Target, an XRE family transcriptional regulator from Alphaproteobacteria: MDLRRTFAANVVKLRAERGISQEELAHLAEINRSYLSDLETGKTYVGLEIMGKIADVLGVEGADLLKKIKPSPKRK

Starting antibody Fv, numbered sequentially along each chain: VH: QVQLVQSGAEVKKPGASVKVSCKASGYTFISYPMHWVRQAPGQGLEWMGRIIIKPGLTKYAPRLQDRVTMTRDTSTSTVYMELSSLRSEDTAVYYCARTSHGSPSYWGQGTTVTVSS VL: DVVMTQSPLSLPVTLGQPASISCKSSQSLLDDDGITQLNWFQQRPGQSPRRLIYWASDRSSGVPDRFSGSGSGTDFTLKISRVEAEDVGVYYCMQNVKSPHTFGQGTRLEIK

Backbone model:
């Protein structure tokens, strides 16, 4: 569960920082938006191929999505 | 420190093309989209488009999409904006700007492009 | 396109007095993540734009606390609690919820 939650939190944080909507990320990573929503809420796990596509759009390495990162200062 | 340094002023004739460069430093270049925004003399700001650097994927303002191309060279940390079929109304200052918190936050110094007959 | 309408377009202010700039959008700027995608920019004479506010109310790093943003939905306000000489310039609101991203017309702040 920790890695699943860490991945979900990192994706939401990084795409918000980059100004990429959930719909846009799903489109660019070539995945279903409802599947991405499940990934971002921790309802499902991610395979390595899809993690790589998400990392490419976000401009990070796949492994970076599994690292604990500092919480965002604010979110509304 | 994030820095965006743009290429110098250009004077072009109608029908020509211009390619403006924006060299980034002080951050992980591939991790943040780059925007281009222009400003005609005495007028407001117009968003032209954005490139997501690592995959090189672009989104352009519909008014410009037939004439604008944005590219990057990751080996030099440089983004390019090319505008073709120039018209007098394309006379403007062109800015590159890096995203933070979803919107342009760090701006280049601007590049004046003058299109004159 | 989302239309961004600013008022006033010209704002003469006495030094040390407050200033307020309105921005109205033609549709809600609240995105699917619950983030209001409204930004404020300042452009001093002869300079590049500088972001003051993102997410409607959050100050960018290095922006003085006399600048504050508020609003939600379609109605937004930038306030300067005490205008200083360095605040002269043009202020723009901008939305980034829909493509193309769009700016307001600008509000020229001048010291009278």
């Amino acid at each position: 569960m920790d890695l699943r939650r860490t991945f979900a939190a990192n994706v939401v944080k990084l795409r918000a920082e980059r100004g990429i909507s959930q719909e846009e990320l799903a489109h660019l990573a070539e995945i279903n938006r409802s599947y991405l929503s499940d990934l971002e809420t921790g309802k499902t796990y991610v395979g390595l191929e899809i993690m790589g596509k998400i990392a490419d759009v976000l401009g990070v390495e796949g492994a970076d999505l599994l690292k604990k990162i500092k919480p965002s200062p604010k979110r509304k | 420190q994030v820095q965006l340094v743009q290429s110098g002023a250009e004077v072009k004739k109608p029908g020509a093309s211009v390619k403006v460069s924006c060299k980034a430093s002080g951050y992980t270049f591939i991790s943040y989209p780059m925007h281009w925004v222009r400003q005609a003399p005495g007028q407001g700001l117009e968003w032209m488009g954005r490139i997501i650097i690592k995959p090189g994927l672009t989104k352009y303002a519909p008014r410009l999409q037939d004439r604008v191309t944005m590219t990057r060279d990751t080996s030099t940390s440089t983004v390019y904006m090319e505008l073709s079929s120039l018209r007098s109304e394309d006379t403007a200052v062109y800015y590159c700007a890096r995203t933070s918190h979803g919107s342009p936050s760090y701006w280049g110094q601007g590049t004046t492009v003058t299109v004159s007959s | 396109d989302v239309v961004m309408t600013q008022s006033p377009l010209s704002l003469p202010v006495t030094l040390g007095q407050p200033a307020s700039i309105s921005c109205k959008s033609s549709q809600s700027l609240l995105d699917d993540d619950g983030i209001t995608q409204l930004n404020w920019f300042q452009q001093r004479p002869g300079q590049s734009p500088r972001r003051l506010i993102y997410w409607a109310s959050d100050r960018s790093s290095g922006v003085p606390d006399r600048f504050s943003g508020s609003g939600s939905g379609t109605d937004f306000t930038l306030k300067i609690s005490r205008v200083e000489a360095e605040d002269v310039g043009v202020y723009y609101c901008m939305q980034n919820v829909k493509s193309p991203h769009t700016f307001g017309q600008g509000t020229r702040l001048e010291i009278k």

All structures and binding changes described here were computed, and none was measured.

## Variant 1

Heavy-chain P33D with light-chain D58N was predicted to impair binding severely. Pro33 had rested against target Arg18, whereas Asp58 had no stable contact. Although aspartate can pair with arginine, the variant could not be placed reliably on the target. Proline's rigid ring may have mattered more than an added charge, but the substitutions were not separated.

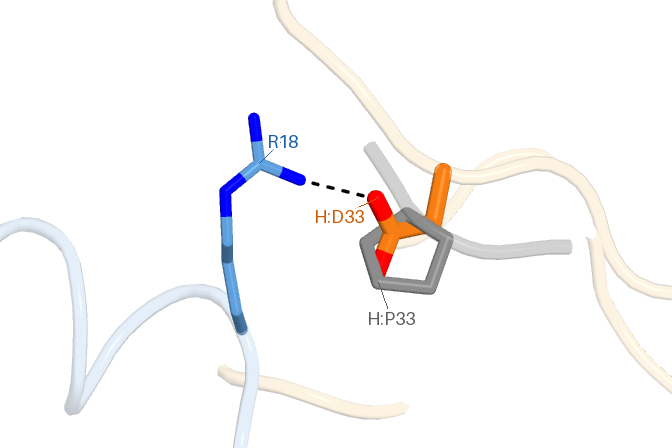
Heavy-chain P33D beside target Arg18, with the old side chain in gray, the new one in orange and the target in blue. Each close-up shows one of several predicted models, with close polar atoms joined by dashes; the text counts only contacts that most of the models share.

## Variant 2

With heavy-chain H101F alone, computed binding went down sharply. His101 had hydrogen-bonded to target Glu17 through its backbone, and no dependable complex emerged after the substitution. Phenylalanine offers the same backbone groups, so its nonpolar ring may have disturbed the loop or suited the acidic neighborhood poorly.

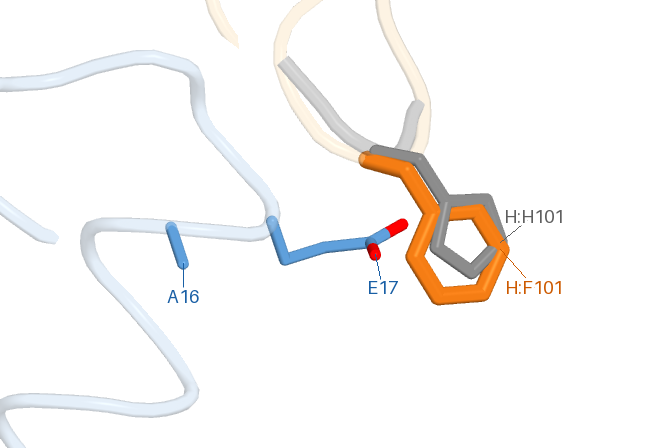
Heavy-chain H101F overlaid on the parent's pose, near target Ala16 and Glu17.

## Variant 3

Combining heavy-chain H101F with light-chain D58N had a strongly negative predicted effect. The parent's hydrogen bonds from His101 to target Glu17 again gave way to an uncertain binding mode. Neutralizing Asp58, which had no regular partner on the target, did not offset the phenylalanine, and the starting design remained the parent.

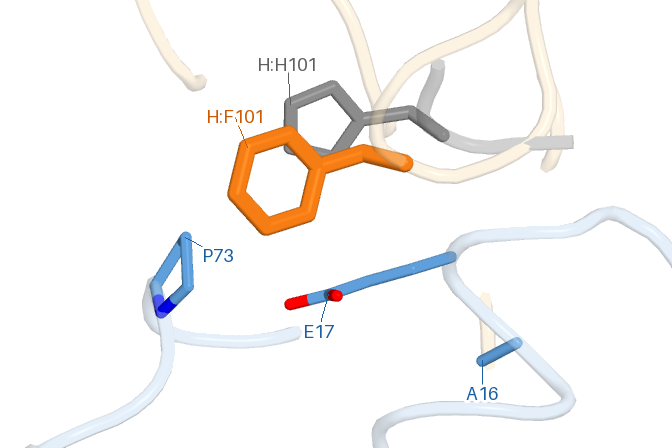
Heavy-chain H101F with target Ala16, Glu17 and Pro73.

## Variant 4

Light-chain W55S and D58M were predicted to improve binding, and this variant became the parent. The pair removed a bulky aromatic ring and a negative charge from CDR-L2. Neither position touched the target consistently before or after, so the contacts did not explain the gain.

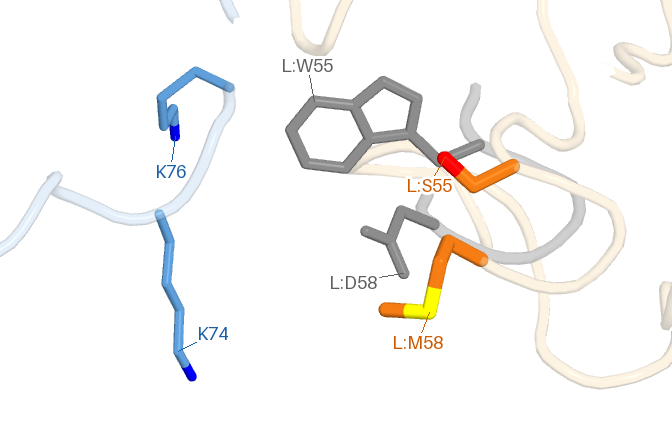
Light-chain W55S and D58M with target Lys74 and Lys76.

## Variant 5

Heavy-chain R50S with I52V sent computed binding far down. Arg50 had formed a salt bridge with target Glu24, and Ile52 had lain against target Val57. Removing the charge and shortening the hydrophobic side chain left no credible docking arrangement. Either change, or both together, could have undermined CDR-H2.

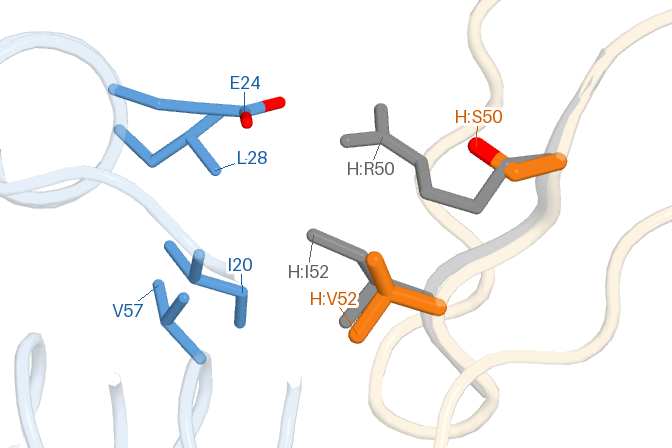
Heavy-chain R50S and I52V overlaid on the parent's pose, with target Ile20, Glu24, Leu28 and Val57.

## Variant 6

For heavy-chain L57A with S105G, the predicted effect was positive, and both were carried forward. Leu57 had only grazed target Leu28, whereas the smaller alanine packed against it. Position 105 had no lasting contact in either form.

Elsewhere on the heavy chain, Ile52 gained packing with target Ile20, Thr99 gained packing with target Arg18, and Lys59 formed a salt bridge with target Glu24. In exchange, Tyr32 lost target Glu17, and Lys54 lost its bonds to target Val60 and Glu61. This suggested a small resettling of the interface, which either substitution might have allowed.

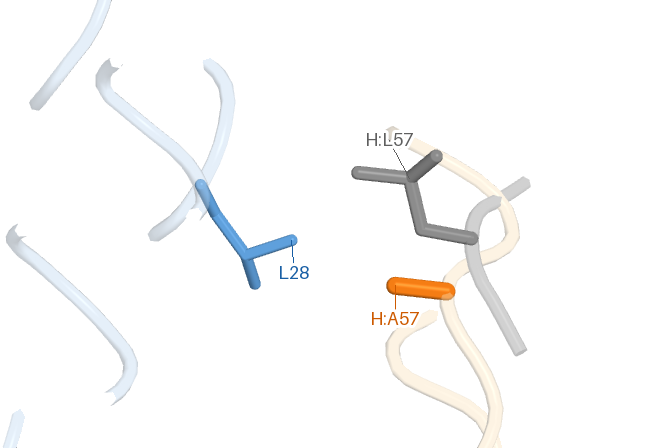
Heavy-chain L57A beside target Leu28.

## Variant 7

Heavy-chain P55I made computed binding go up and gave the next parent. Pro55 had made only glancing contact with target Asp56 and Val57. Isoleucine packed against both and also reached target Leu28, while neighboring heavy-chain Lys54 regained its hydrogen bond to the backbone of target Val60. The branched aliphatic side chain probably covered the hydrophobic surface of Leu28 and Val57 more fully than proline could.

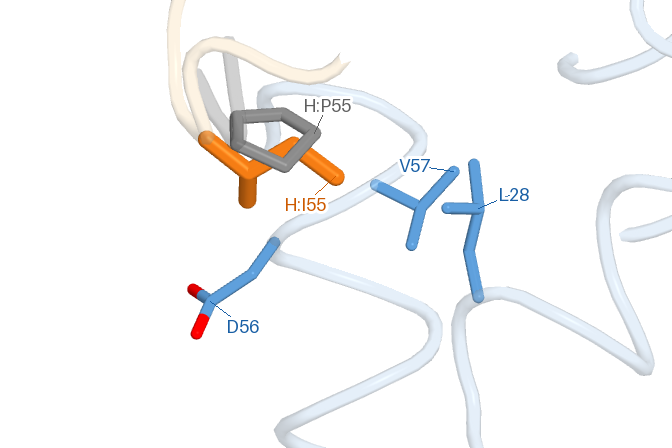
Heavy-chain P55I with target Leu28, Asp56 and Val57.

## Variant 8

Heavy-chain I55Y with light-chain D33Y was predicted to impair binding greatly. In the parent, Ile55 had covered target Leu28, Asp56 and Val57, and Asp33 had formed a salt bridge with target Arg15, close to the like charge of target Glu40. The variant yielded no trustworthy complex. Excess bulk at position 55 and loss of the charge pair were both plausible causes.

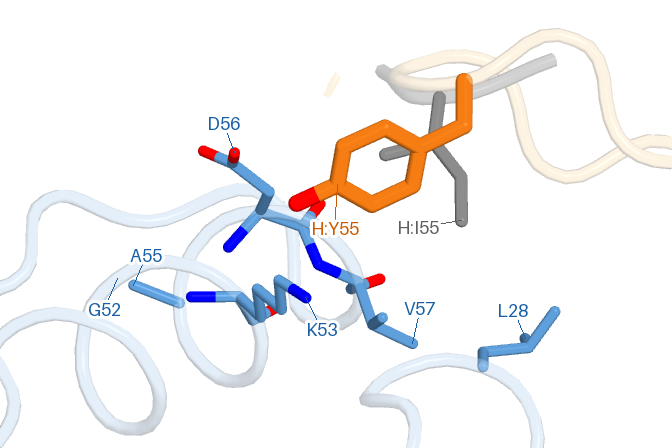
Heavy-chain I55Y overlaid on the parent's pose, among target residues including Leu28, Asp56 and Val57.

## Variant 9

The predicted effect of heavy-chain I30T with A57L was strongly negative. The antibody adopted a different pose: position 30 moved from the edge of target Gly59 to brush target Glu24 and Leu28, and position 57 traded target Leu28 for Asp56. Leucine at 57 had been compatible with the starting pose, so it may have become too bulky once heavy-chain Ile55 shared that surface. An effect of Thr30 could not be excluded.

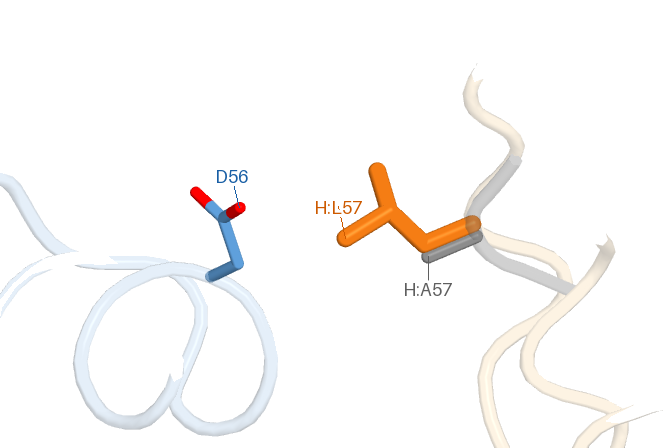
Heavy-chain A57L beside target Asp56, with the parent overlaid on the variant's pose.

## Variant 10

Heavy-chain H101K with light-chain I35Y left computed binding about level, and the parent was kept. His101 only skimmed target Ala16 and Glu17 in this parent, while Lys101 made backbone hydrogen bonds to Glu17. Tyr35 lightly touched target Ala16, where isoleucine had had no steady partner. Set against the earlier phenylalanine, the result suggested that position 101 accommodated polar side chains more readily.

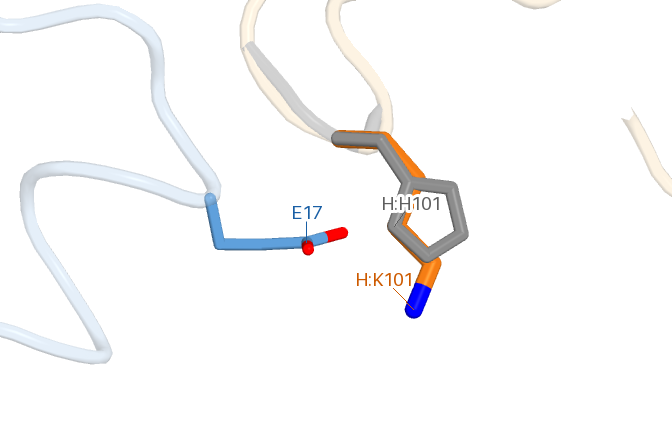
Heavy-chain H101K beside target Glu17.

## Variant 11

With heavy-chain S31Y and light-chain D33Y, computed binding went down steeply. Tyr31 kept the backbone hydrogen bond to target Arg18 but lost serine's bond to the backbone of target Gly59. Tyr33 replaced the salt bridge to target Arg15 with packing against target Val12 and Arg15 and hydrogen bonds to Arg15, Gln22 and Glu40. Heavy-chain Ile55 also lost target Leu28. Despite the added contacts, one or both large rings may have shifted the heavy chain out of its closest fit.

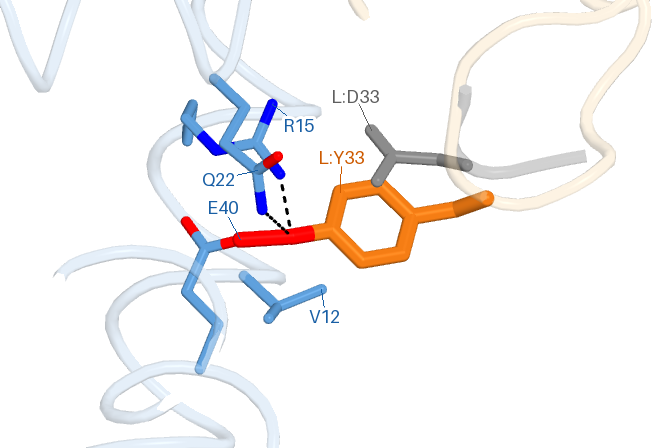
Light-chain D33Y with target Val12, Arg15, Gln22 and Glu40.

## Variant 12

Heavy-chain I30S had an essentially neutral predicted effect and was not retained. Both side chains only brushed target Gly59, consistent with a peripheral position. Tolerance of a small polar residue here pointed toward A57L as the likelier cause of the loss in variant 9.

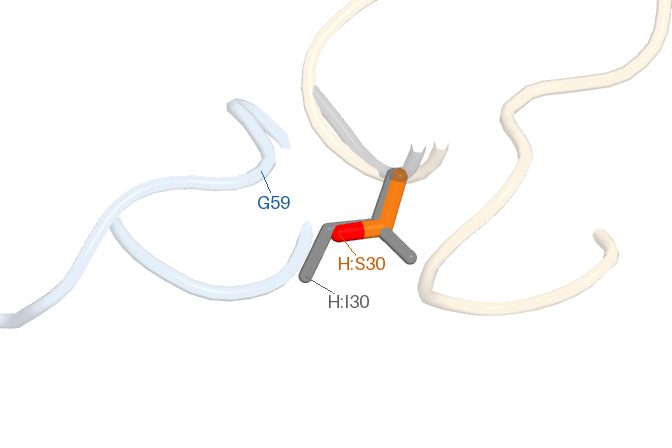
Heavy-chain I30S beside target Gly59.

## Variant 13

Heavy-chain K54S with S100Y was predicted to leave binding roughly unchanged, so the parent stood. Lys54 had packed against target Asp56 and Gly59, with a salt bridge to Asp56 and a hydrogen bond to the backbone of target Val60. Serine instead bonded to the backbones of target Asp56 and Val57, which may have compensated. Heavy-chain Ile52 lost its packing with Val57, and position 100 stayed at the fringe of target Glu17.

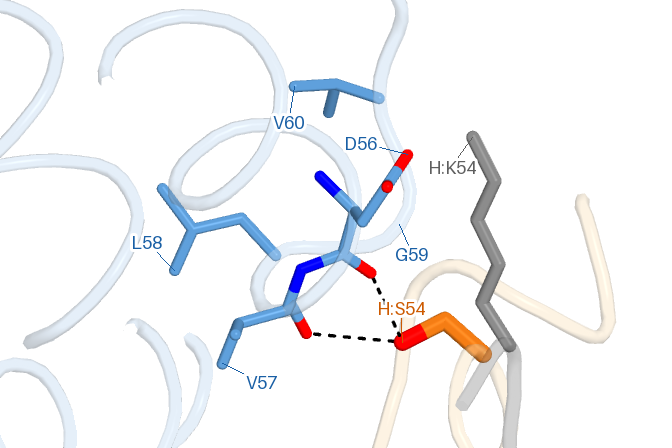
Heavy-chain K54S with the target segment from Asp56 to Val60.

## Variant 14

On its own, heavy-chain P33L had a large negative predicted effect. Proline had sat against target Arg18, and with leucine the complex could not be modeled with confidence. Since the aspartate-containing variant had also fared poorly, this site probably depended on proline's compact shape or backbone restraint more than on hydrophobicity.

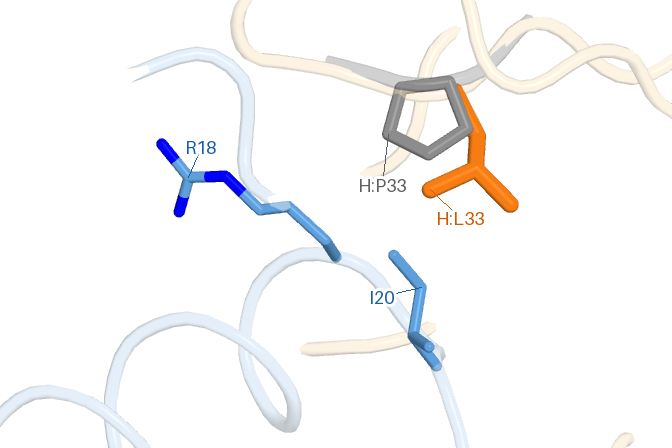
Heavy-chain P33L overlaid on the parent's pose, near target Arg18 and Ile20.

## Variant 15

Heavy-chain K54M with S100R was predicted to impair binding. Methionine preserved packing with target Asp56 and Gly59 but lost the salt bridge and the hydrogen bond to target Val60. Arg100, like serine, hardly reached target Glu17, and heavy-chain Ala57 lost target Leu28. Comparison with Ser54 suggested that position 54 needed a hydrogen-bond donor, although the accompanying substitutions at 100 differed.

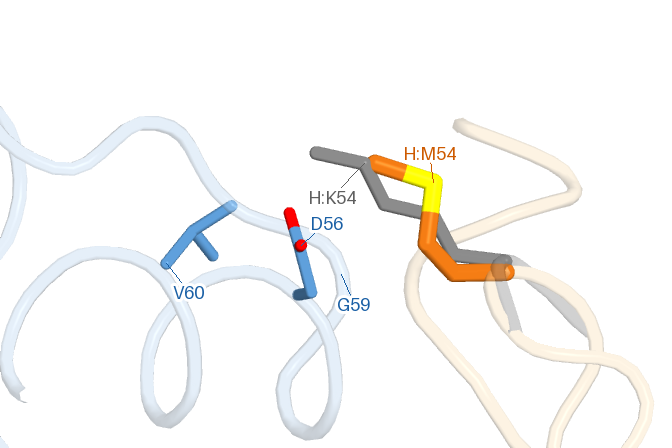
Heavy-chain K54M with target Asp56, Gly59 and Val60.

## Variant 16

After heavy-chain Y32W and R50N, computed binding was much the same, and neither was adopted. Trp32 kept tyrosine's packing against target Arg18 and extended it to target Glu17, while Asn50 gave up the salt bridge with target Glu24. Either that bridge was dispensable, perhaps because heavy-chain Lys59 also paired with Glu24, or the larger ring offset its loss.

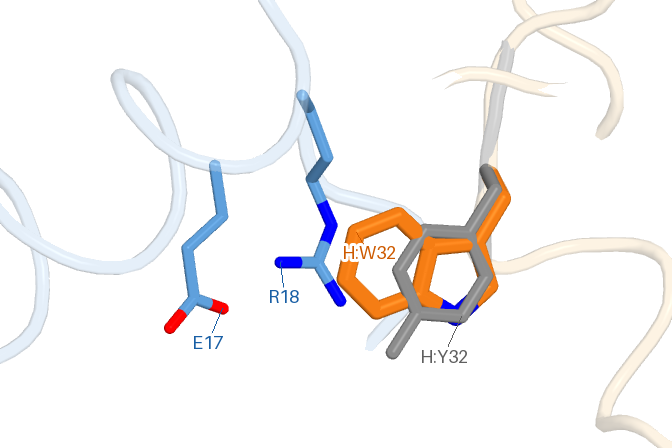
Heavy-chain Y32W with target Glu17 and Arg18.

## Variant 17

Heavy-chain I52L with T99R drove computed binding far down. Ile52 had nestled against target Ile20 and Val57, and Thr99 against target Arg18, but the variant had no well-defined placement. A long, positive side chain beside Arg18 could have brought crowding and repulsion, and leucine's different branching may also have fitted poorly.

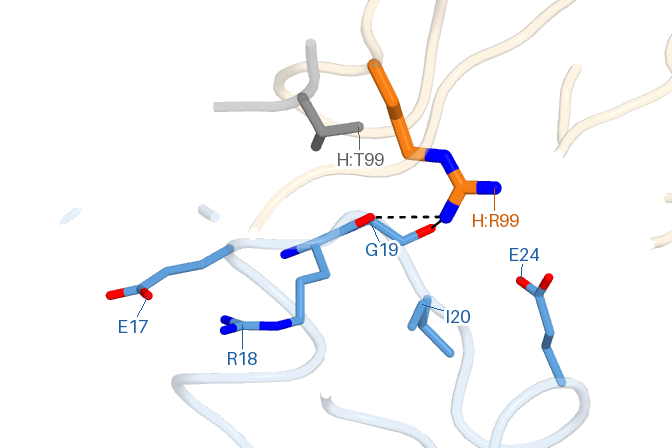
Heavy-chain T99R with target Glu17, Arg18, Gly19, Ile20 and Glu24.

## The design and its interface

Variant 7 was the best overall, with predicted binding far above that of the starting design. It carried heavy-chain P55I, L57A and S105G and light-chain W55S and D58M, and its complex was modeled with confidence.

Final sequence: VH: QVQLVQSGAEVKKPGASVKVSCKASGYTFISYPMHWVRQAPGQGLEWMGRIIIKIGATKYAPRLQDRVTMTRDTSTSTVYMELSSLRSEDTAVYYCARTSHGSPGYWGQGTTVTVSS VL: DVVMTQSPLSLPVTLGQPASISCKSSQSLLDDDGITQLNWFQQRPGQSPRRLIYSASMRSSGVPDRFSGSGSGTDFTLKISRVEAEDVGVYYCMQNVKSPHTFGQGTRLEIK

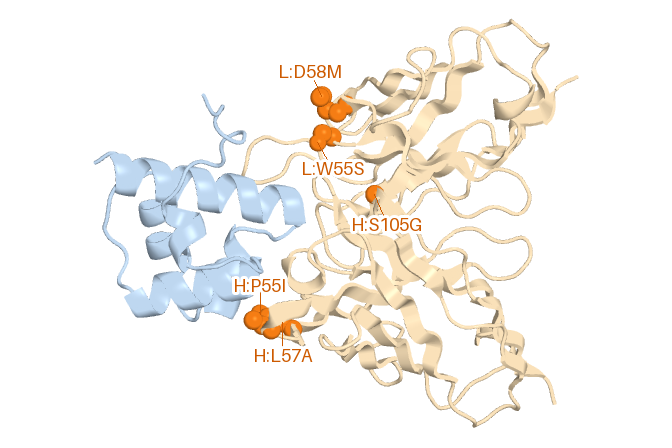
The whole final complex, with the target in pale blue, the antibody in pale orange and side chains that differ from the start as orange spheres.

The predictions favored a close heavy-chain fit around target Arg18: proline at 33, an aromatic ring at 32, and small polar residues at 31 and 99. Nearby, the backbone of heavy-chain Gly102 bonded to target Ala16 and Glu17, with histidine or lysine accepted at 101. The hydrophobic surface of target Ile20, Leu28 and Val57 was best matched by heavy-chain isoleucines at 52 and 55 and alanine at 57, though only the gain from Ile55 was isolated.

Around this packing, the favored designs held a hydrogen-bond donor at heavy-chain 54 near target Asp56, and positive charge from heavy-chain Arg50 and Lys59 facing target Glu24. Light-chain Asp32 and Asp33 paired with target Arg33 and Arg15, respectively. Light-chain Ser55 and Met58 were favored together, without an evident contact.

The predictions argued most directly against replacing heavy-chain Pro33 or placing phenylalanine at heavy-chain 101. Less certainly, because they came in pairs, they disfavored heavy-chain tyrosine at 31 or 55, valine or leucine at 52, methionine at 54, leucine at 57 and arginine at 99, as well as tyrosine at light-chain 33.